# Fitting a nanobody to a lipoate–protein ligase

How does a binder cover exposed hydrophobic side chains while satisfying the charges and backbone groups beside them? This site on a lipoate–protein ligase from Alcaligenes presents all three, spread across strands, a loop and a helix. Everything said here about binding, structures and outcomes alike, comes from computational prediction rather than measurement.

Target, possibly one domain of the protein: MHAEYKVPGGKLVVIDLDVKDHMIEQARLSGDFFLEPPEALSLINQALQGLSVNSSAEEIAAHVSRALPKDIEMFGLDPQAIGVVVRRALA

Starting nanobody: EVQLVESGGGLVQPGGSLTLSCAASGFIDAPDLSAWYRQAPGKKRELVAYISKSGSTYYMDSVKGRFTISRDNAKNSVYLQMNSLRAEDTAVYYCAKYYFRKTGSTNHYEGYWGQGTLVTVSS

Backbone model:
């Protein structure tokens, strides 16, 4: 499953999902955004693992936000944008 | 394997200009981002600018309008044009490249760093 989202005022966000048994099995986030430290990419992918395909964009965003350390910096991306692009891929 | 070599640092007066270059050797067939960081003595390293493979850019607020990041994909090089330099721009500048590397069913950043080039802005 694949979707793209150009964040208003931000960057292009791309998601590829593998779904099994009505849950996200694997996620691959990419795009023109930047994450500091770079390990945040793996943390986001891990946070998306196991989420229900019926999750709302808002539920996905909240889950990602809770899973990330508070000192992560995101440039051109935020948890809300992740929720949007994932919800698009699942639709 | 990728190796990065920065060049172009030096001593310059306030209001002057420098061009930093970052040449990468090696190749990874994956989407990538190139970044310039700087670190002044006793301060945290900070992201100055980045450019994606598609040409999308970011600049920290204090350098907007003065610094320009660019890339030449044919030469595997990234540049930072620094104009209207100020004393607070004095730092060691580091080039970094991050690749979106696919590993099985997921991906991660794989990062490479240069050794740094010193920029000194002084009267």
């Amino acid at each position: 499953m694949h979707a793209e989202y150009k964040v208003p005022g931000g960057k292009l966000v791309v998601i590829d999902l593998d779904v099994k048994d009505h849950m996200i099995e694997q996620a691959r986030l990419s795009g023109d955004f930047f994450l500091e430290p770079p390990e945040a990419l793996s943390l986001i992918n891990q946070a998306l693992q196991g989420l229900s395909v019926n999750s709302s964009a808002e539920e996905i965003a909240a889950h990602v936000s809770r899973a990330l350390p508070k000192d992560i910096e995101m440039f051109g991306l935020d948890p809300q944008a992740i929720g949007v692009v994932v919800r698009r891929a699942l639709a | 394997e990728v190796q990065l070599v920065e060049s172009g640092g030096g001593l310059v007066q306030p209001g002057g200009s420098l061009t930093l270059s970052c040449a990468a050797s090696g190749f990874i067939d994956a989407p990538d981002l190139s970044a310039w960081y700087r670190q002044a003595p006793g301060k945290k390293r900070e992201l100055v600018a980045y450019i994606s493979k598609s040409g999308s850019t970011y600049y920290m607020d204090s350098v907007k309008g003065r610094f320009t990041i660019s890339r030449d994909n044919a030469k595997n090089s990234v540049y930072l044009q620094m104009n209207s330099l100020r004393a607070e721009d004095t730092a060691v500048y580091y080039c970094a490249k991050y690749y979106f590397r696919k590993t099985g069913s997921t991906n991660h950043y794989e990062g490479y760093w240069g050794q740094g080039t010193l920029v000194t802005v002084s009267s």

Numbering is sequential along each chain, with no antibody scheme. At the start, the binder's CDR1 and framework pack on target F34, while CDR2 hydrogen-bonds to target D32 and K11. CDR3 lies along the target's Q26–S30 strand and its P38–N45 helix. Each design is compared with the baseline, the best design so far.

## H108F

H108F, in the binder's CDR3, is computed to be unfavorable. The histidine only grazes target L41 and S42. Phenylalanine might seem a good neighbor for leucine, but this design cannot be placed reliably on the target, so the cause is unclear.

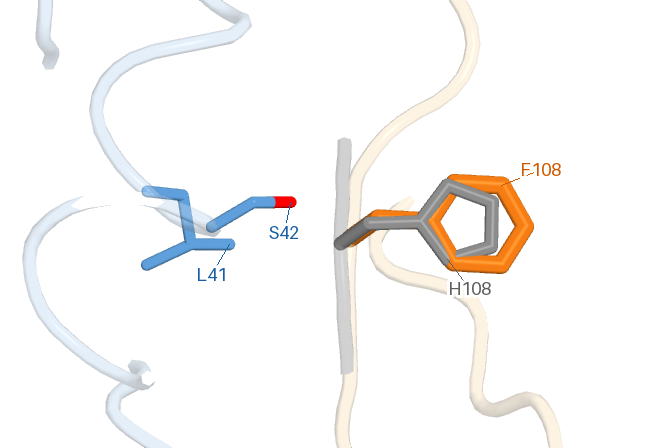
H108F beside target L41 and S42, with the old side chain gray, the new one orange and target residues blue. In every panel, a dashed line is a polar contact in that particular model; the text counts only contacts that most of the models share.

## N107R

With N107R in CDR3, predicted affinity decreases. Binder N107 packs on target R28 and hydrogen-bonds to target N45 and the L29 backbone. The arginine design has no trustworthy bound structure, but its long, charged side chain probably fits poorly where a compact amide links strand and helix.

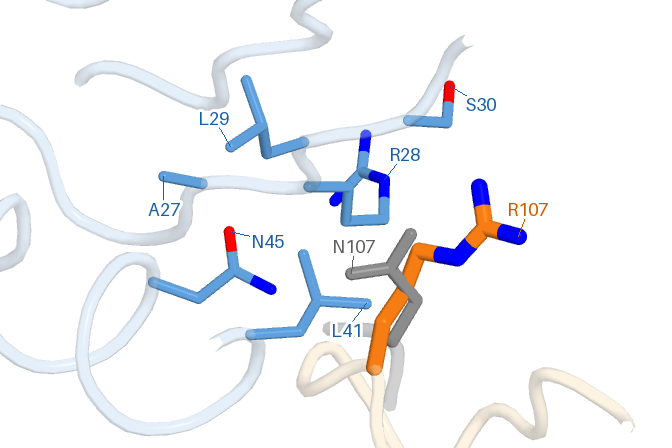
N107R with target A27 through S30, L41 and N45.

## H108F/G111P

The CDR3 pair H108F/G111P ranks lower than the starting design. Binder H108 lies at the interface's edge, and G111 makes no consistent target contact. The new binding geometry is uncertain, and since H108F is unfavorable alone, the proline's contribution is unknown.

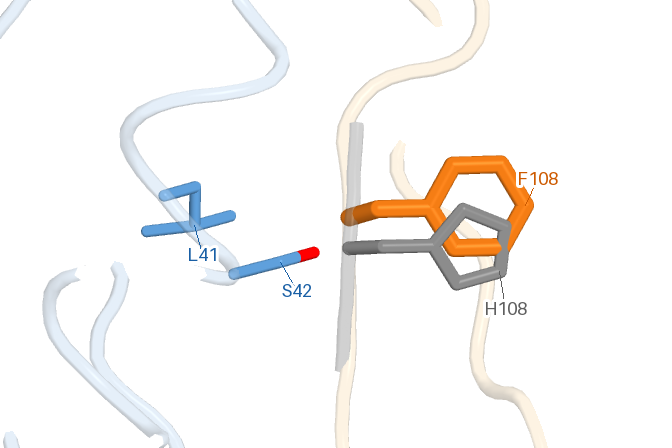
H108F near target L41 and S42.

## K53N

K53N, in CDR2, is predicted to strengthen binding and becomes the baseline. Neither side chain holds a contact with the target. Nearby, binder Y50 trades its hydrogen bond to the target's D32 backbone for bonds to E36 and the L35 backbone, plus packing on P38. Binder Y37 and L47 leave target F34. The benefit appears indirect, and these shifts do not establish its cause.

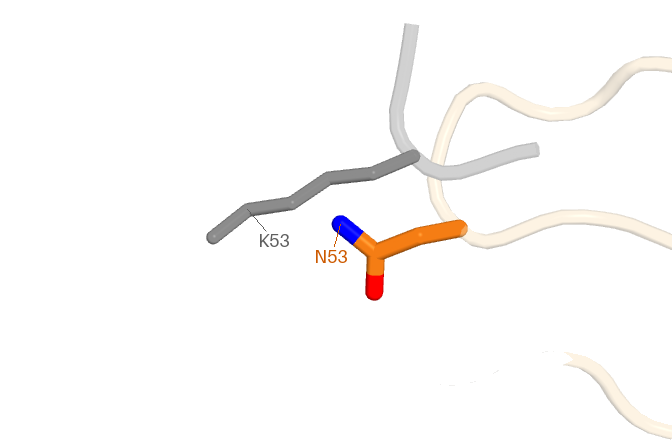
K53N, with no target residue close enough to draw.

## N53K/S105T

Restoring the lysine alongside a CDR3 substitution, N53K/S105T, lowers predicted affinity. Like serine, binder T105 packs on target Q26 and bonds through its backbone to target R28, while binder Y50 returns to the target's D32 backbone. Undoing K53N could explain the loss without any cost from threonine.

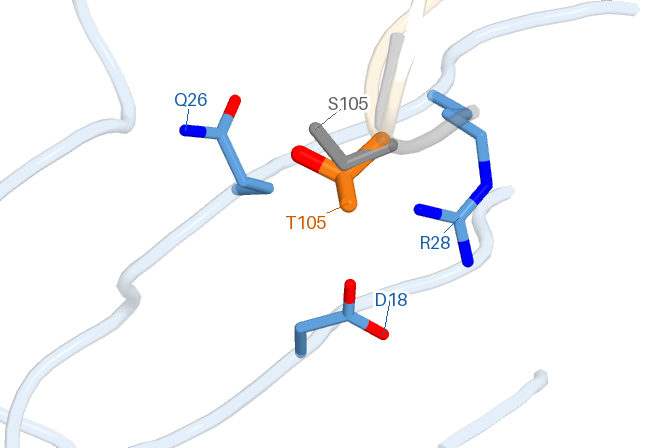
S105T with target D18, Q26 and R28.

## H108S

H108S ranks below the baseline. Serine brushes target L41 and S42 much as histidine does, and binder Y50 again swings back to target D32. A smaller side chain thus fails to help, as a larger one does, though the local contacts do not say why.

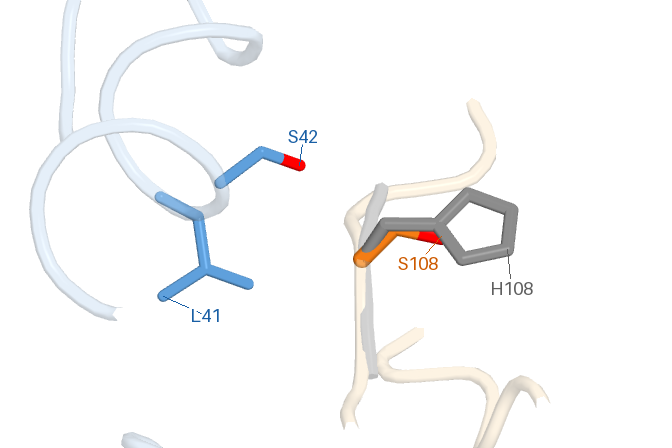
H108S next to target L41 and S42.

## F100I/K102Y

Predicted affinity increases with F100I/K102Y in CDR3, and both substitutions join K53N in the baseline. Binder F100 packs on target S30 and L41, whereas isoleucine only skims S30. Binder K102 has no stable contact in the previous baseline, but tyrosine packs on target R28. Binder A35 and L47 also gain packing on target F34, and Y50 regains the target's D32 backbone.

An aromatic ring can lie against arginine without lysine's like charge, which may outweigh the lost packing. Neither substitution is tested alone, so the credit belongs to the pair.

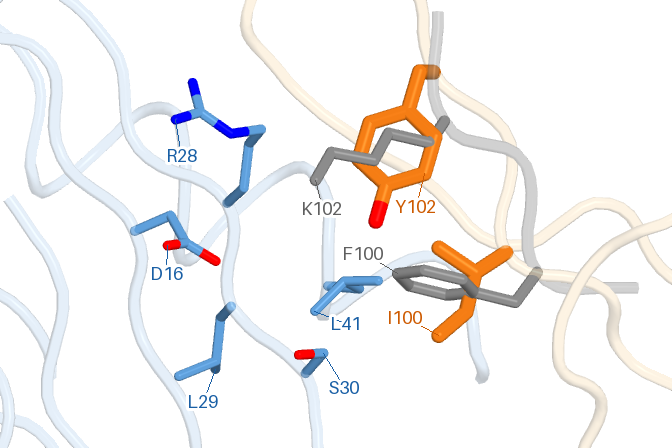
F100I/K102Y with target D16, R28, L29, S30 and L41.

## L33M

L33M, in CDR1, is computed to be favorable and is carried forward. Both side chains pack on target F34, and binder Y98 gains a hydrogen bond to target E36. Unbranched, flexible methionine may settle around the ring in a way that helps its neighbors fit.

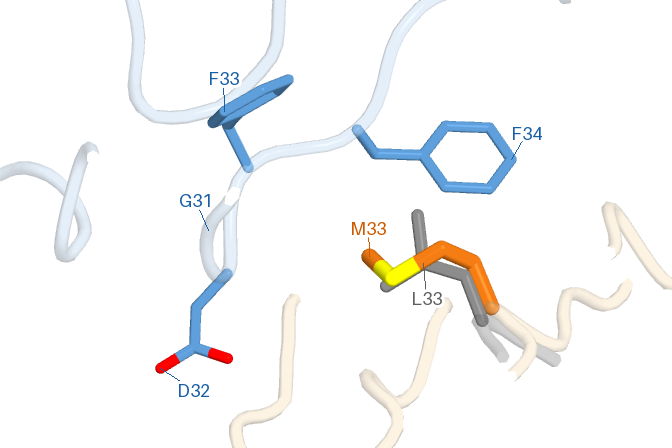
L33M beside target G31, D32, F33 and F34.

## Y50I/Y98K

Y50I/Y98K, spanning CDR2 and CDR3, is predicted to weaken binding greatly. Binder I50 packs on target F34 and F75 but loses tyrosine's contact with F33 and its bond to the D32 backbone. Binder K98 keeps target F34 and forms a salt bridge with E36, but loses P38. Binder A35 and Y37 also come off F34. The new charge pair apparently cannot replace what the two rings supply.

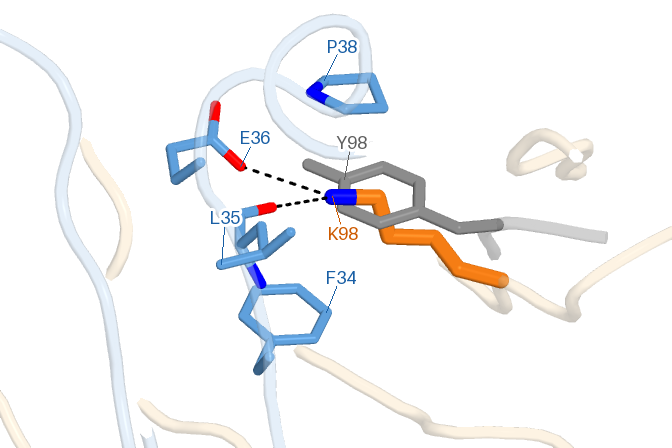
Y98K with target F34, L35, E36 and P38.

## N107F

N107F ranks far lower than the baseline. Phenylalanine packs on target R28 and L41, but the hydrogen bonds to N45 and the L29 backbone disappear. Neighboring binder T106 also loses its bond to the target's A27 backbone. Together with N107R, this suggests that the position depends on asparagine's size and bonding pattern.

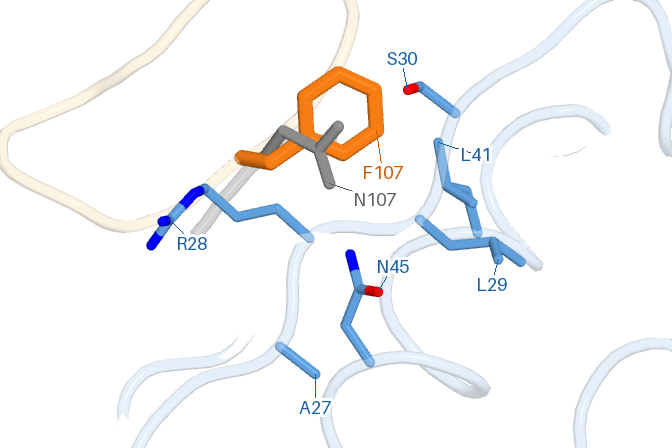
N107F among target R28, L29, L41 and N45.

## N107P/H108K

Predicted affinity decreases sharply with N107P/H108K. Proline rests on target L41 and S42 but makes none of asparagine's hydrogen bonds, and binder K108 finds no lasting partner. Packing on target F33 and F34 thins too. Losing the amide is a plausible cause, although the two substitutions cannot be separated.

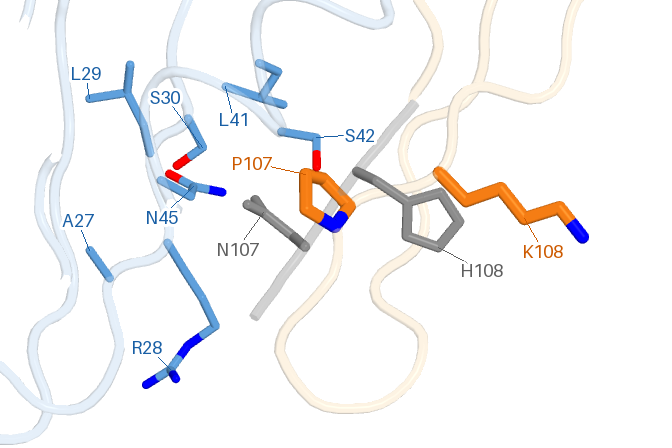
N107P/H108K with target R28, L29, L41, S42 and N45.

## H108Y

H108Y is computed to be strongly unfavorable. Tyrosine, like histidine, has only glancing contact with target L41 and S42. Farther away, binder A35, Y37 and L47 lose their packing on target F34, while binder Y50 gains bonds to target E36 and the L35 backbone. The larger ring may alter how the whole nanobody sits.

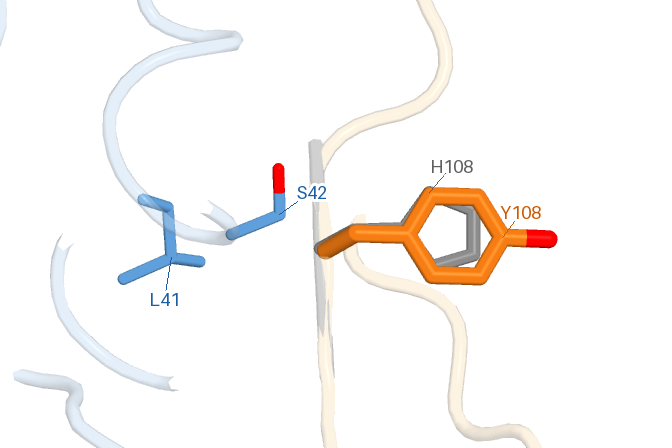
H108Y near target L41 and S42.

## Y109F

Removing a CDR3 hydroxyl with Y109F is predicted to weaken binding. The ring still packs on target P38 and L41 but no longer reaches L35. The hydroxyl seems to contribute to the fit even without an evident hydrogen bond to the target.

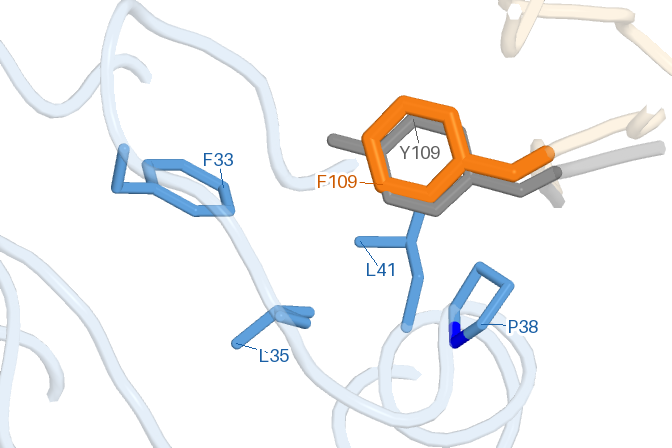
Y109F with target F33, L35, P38 and L41.

## S56M

The design carrying S56M in CDR2 ranks lower. Methionine keeps serine's packing on target D32 but loses the hydrogen bond to target K11, and binder Y98 loses its bond to target E36. A small hydroxyl probably suits this charged patch better than a long, nonpolar chain.

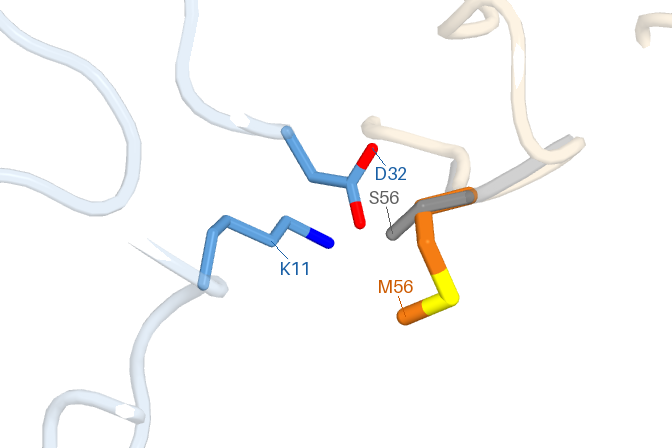
S56M beside target K11 and D32.

## S105D

With S105D in CDR3, predicted affinity falls. The contacts with target Q26 and R28 survive, but the new carboxylate sits close to target D18, making charge repulsion a likely cause. Binder Y98's bond to target E36 is also lost.

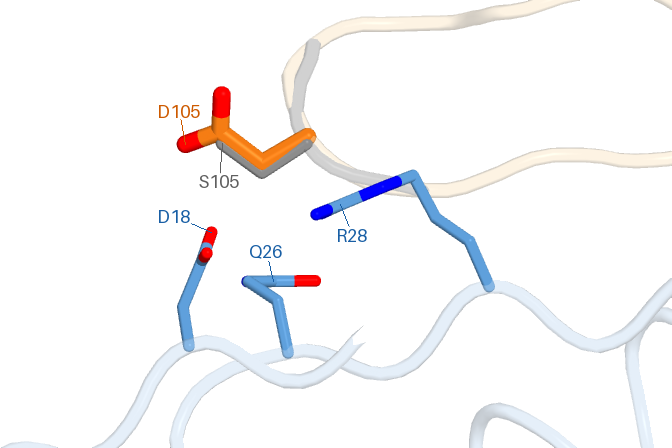
S105D with target D18, Q26 and R28.

## T106I

T106I, in CDR3, is computed to be unfavorable. Threonine hydrogen-bonds to target N45 and the A27 backbone, whereas isoleucine merely packs on Q26. Binder Y102 also loses contact with target R28. The hydroxyl appears to help fasten the loop between strand and helix.

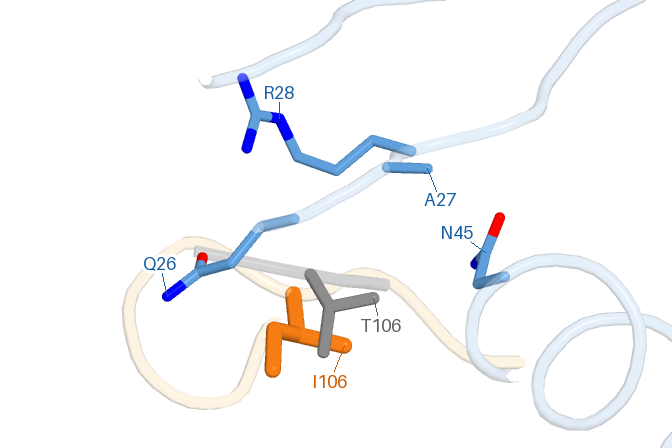
T106I among target Q26, A27, R28 and N45.

## S54T/Y109F

S54T/Y109F brings a large decrease in predicted affinity. In CDR2, binder T54 retains serine's hydrogen bond to target D32. Binder F109 again loses target L35, and Y98 loses its bond to target E36. The drop exceeds that of Y109F alone, suggesting that threonine adds a cost in this combination, though its own contacts do not explain it.

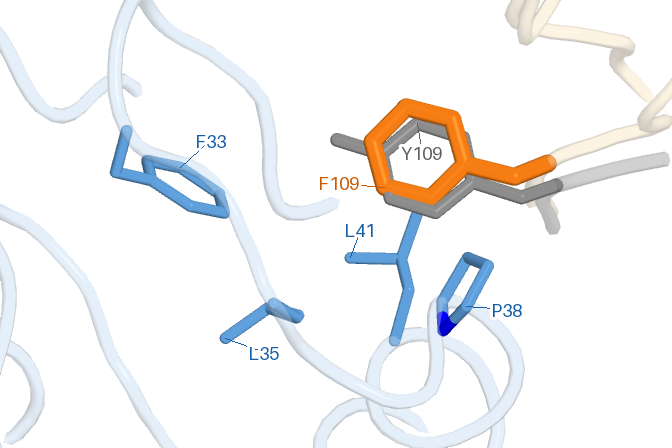
Y109F beside target F33, L35, P38 and L41.

## The resulting design: L33M/K53N/F100I/K102Y

The best design overall carries L33M/K53N/F100I/K102Y. It ranks far higher than the start, and its interface is predicted with confidence.

Final nanobody: EVQLVESGGGLVQPGGSLTLSCAASGFIDAPDMSAWYRQAPGKKRELVAYISNSGSTYYMDSVKGRFTISRDNAKNSVYLQMNSLRAEDTAVYYCAKYYIRYTGSTNHYEGYWGQGTLVTVSS

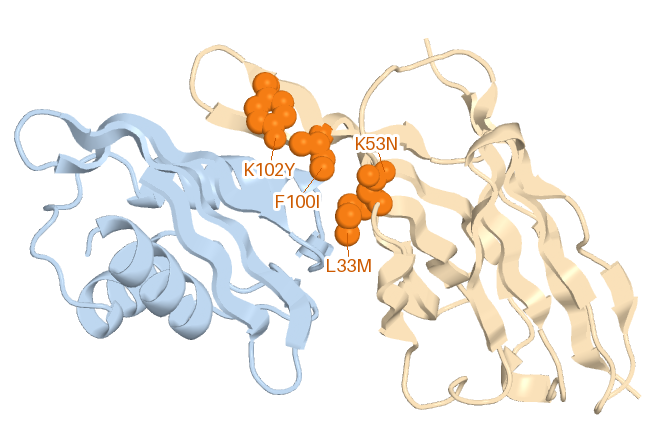
The final complex, with the target pale blue, the binder pale orange and the side chains that differ from the start as orange spheres.

## What this target wants from a binder

The predictions favor a hydrophobic enclosure for target F34, built from binder M33, A35, Y37, L47, Y50 and Y98. At its rim, binder Y37 and Y98 hydrogen-bond to target E36, and binder R45 adds a salt bridge. Replacing the tyrosines at 50 and 98 together is strongly disfavored. Tyrosine is also preferred over phenylalanine at binder 109, against target L35, P38 and L41.

Elsewhere, the predictions favor small polar side chains. Binder T106 and N107 link the target's strand backbone to its N45, while binder S52, S54 and S56 meet target D32 and K11. Binder Y102, introduced together with I100, suits target R28. Asparagine at binder 53 and histidine at 108 are preferred despite little or no direct contact.

The substitutions to avoid, by these predictions, are those that swap hydrogen-bonding groups for hydrophobic bulk at binder 56, 106 or 107, or put a negative charge at binder 105 beside target D18.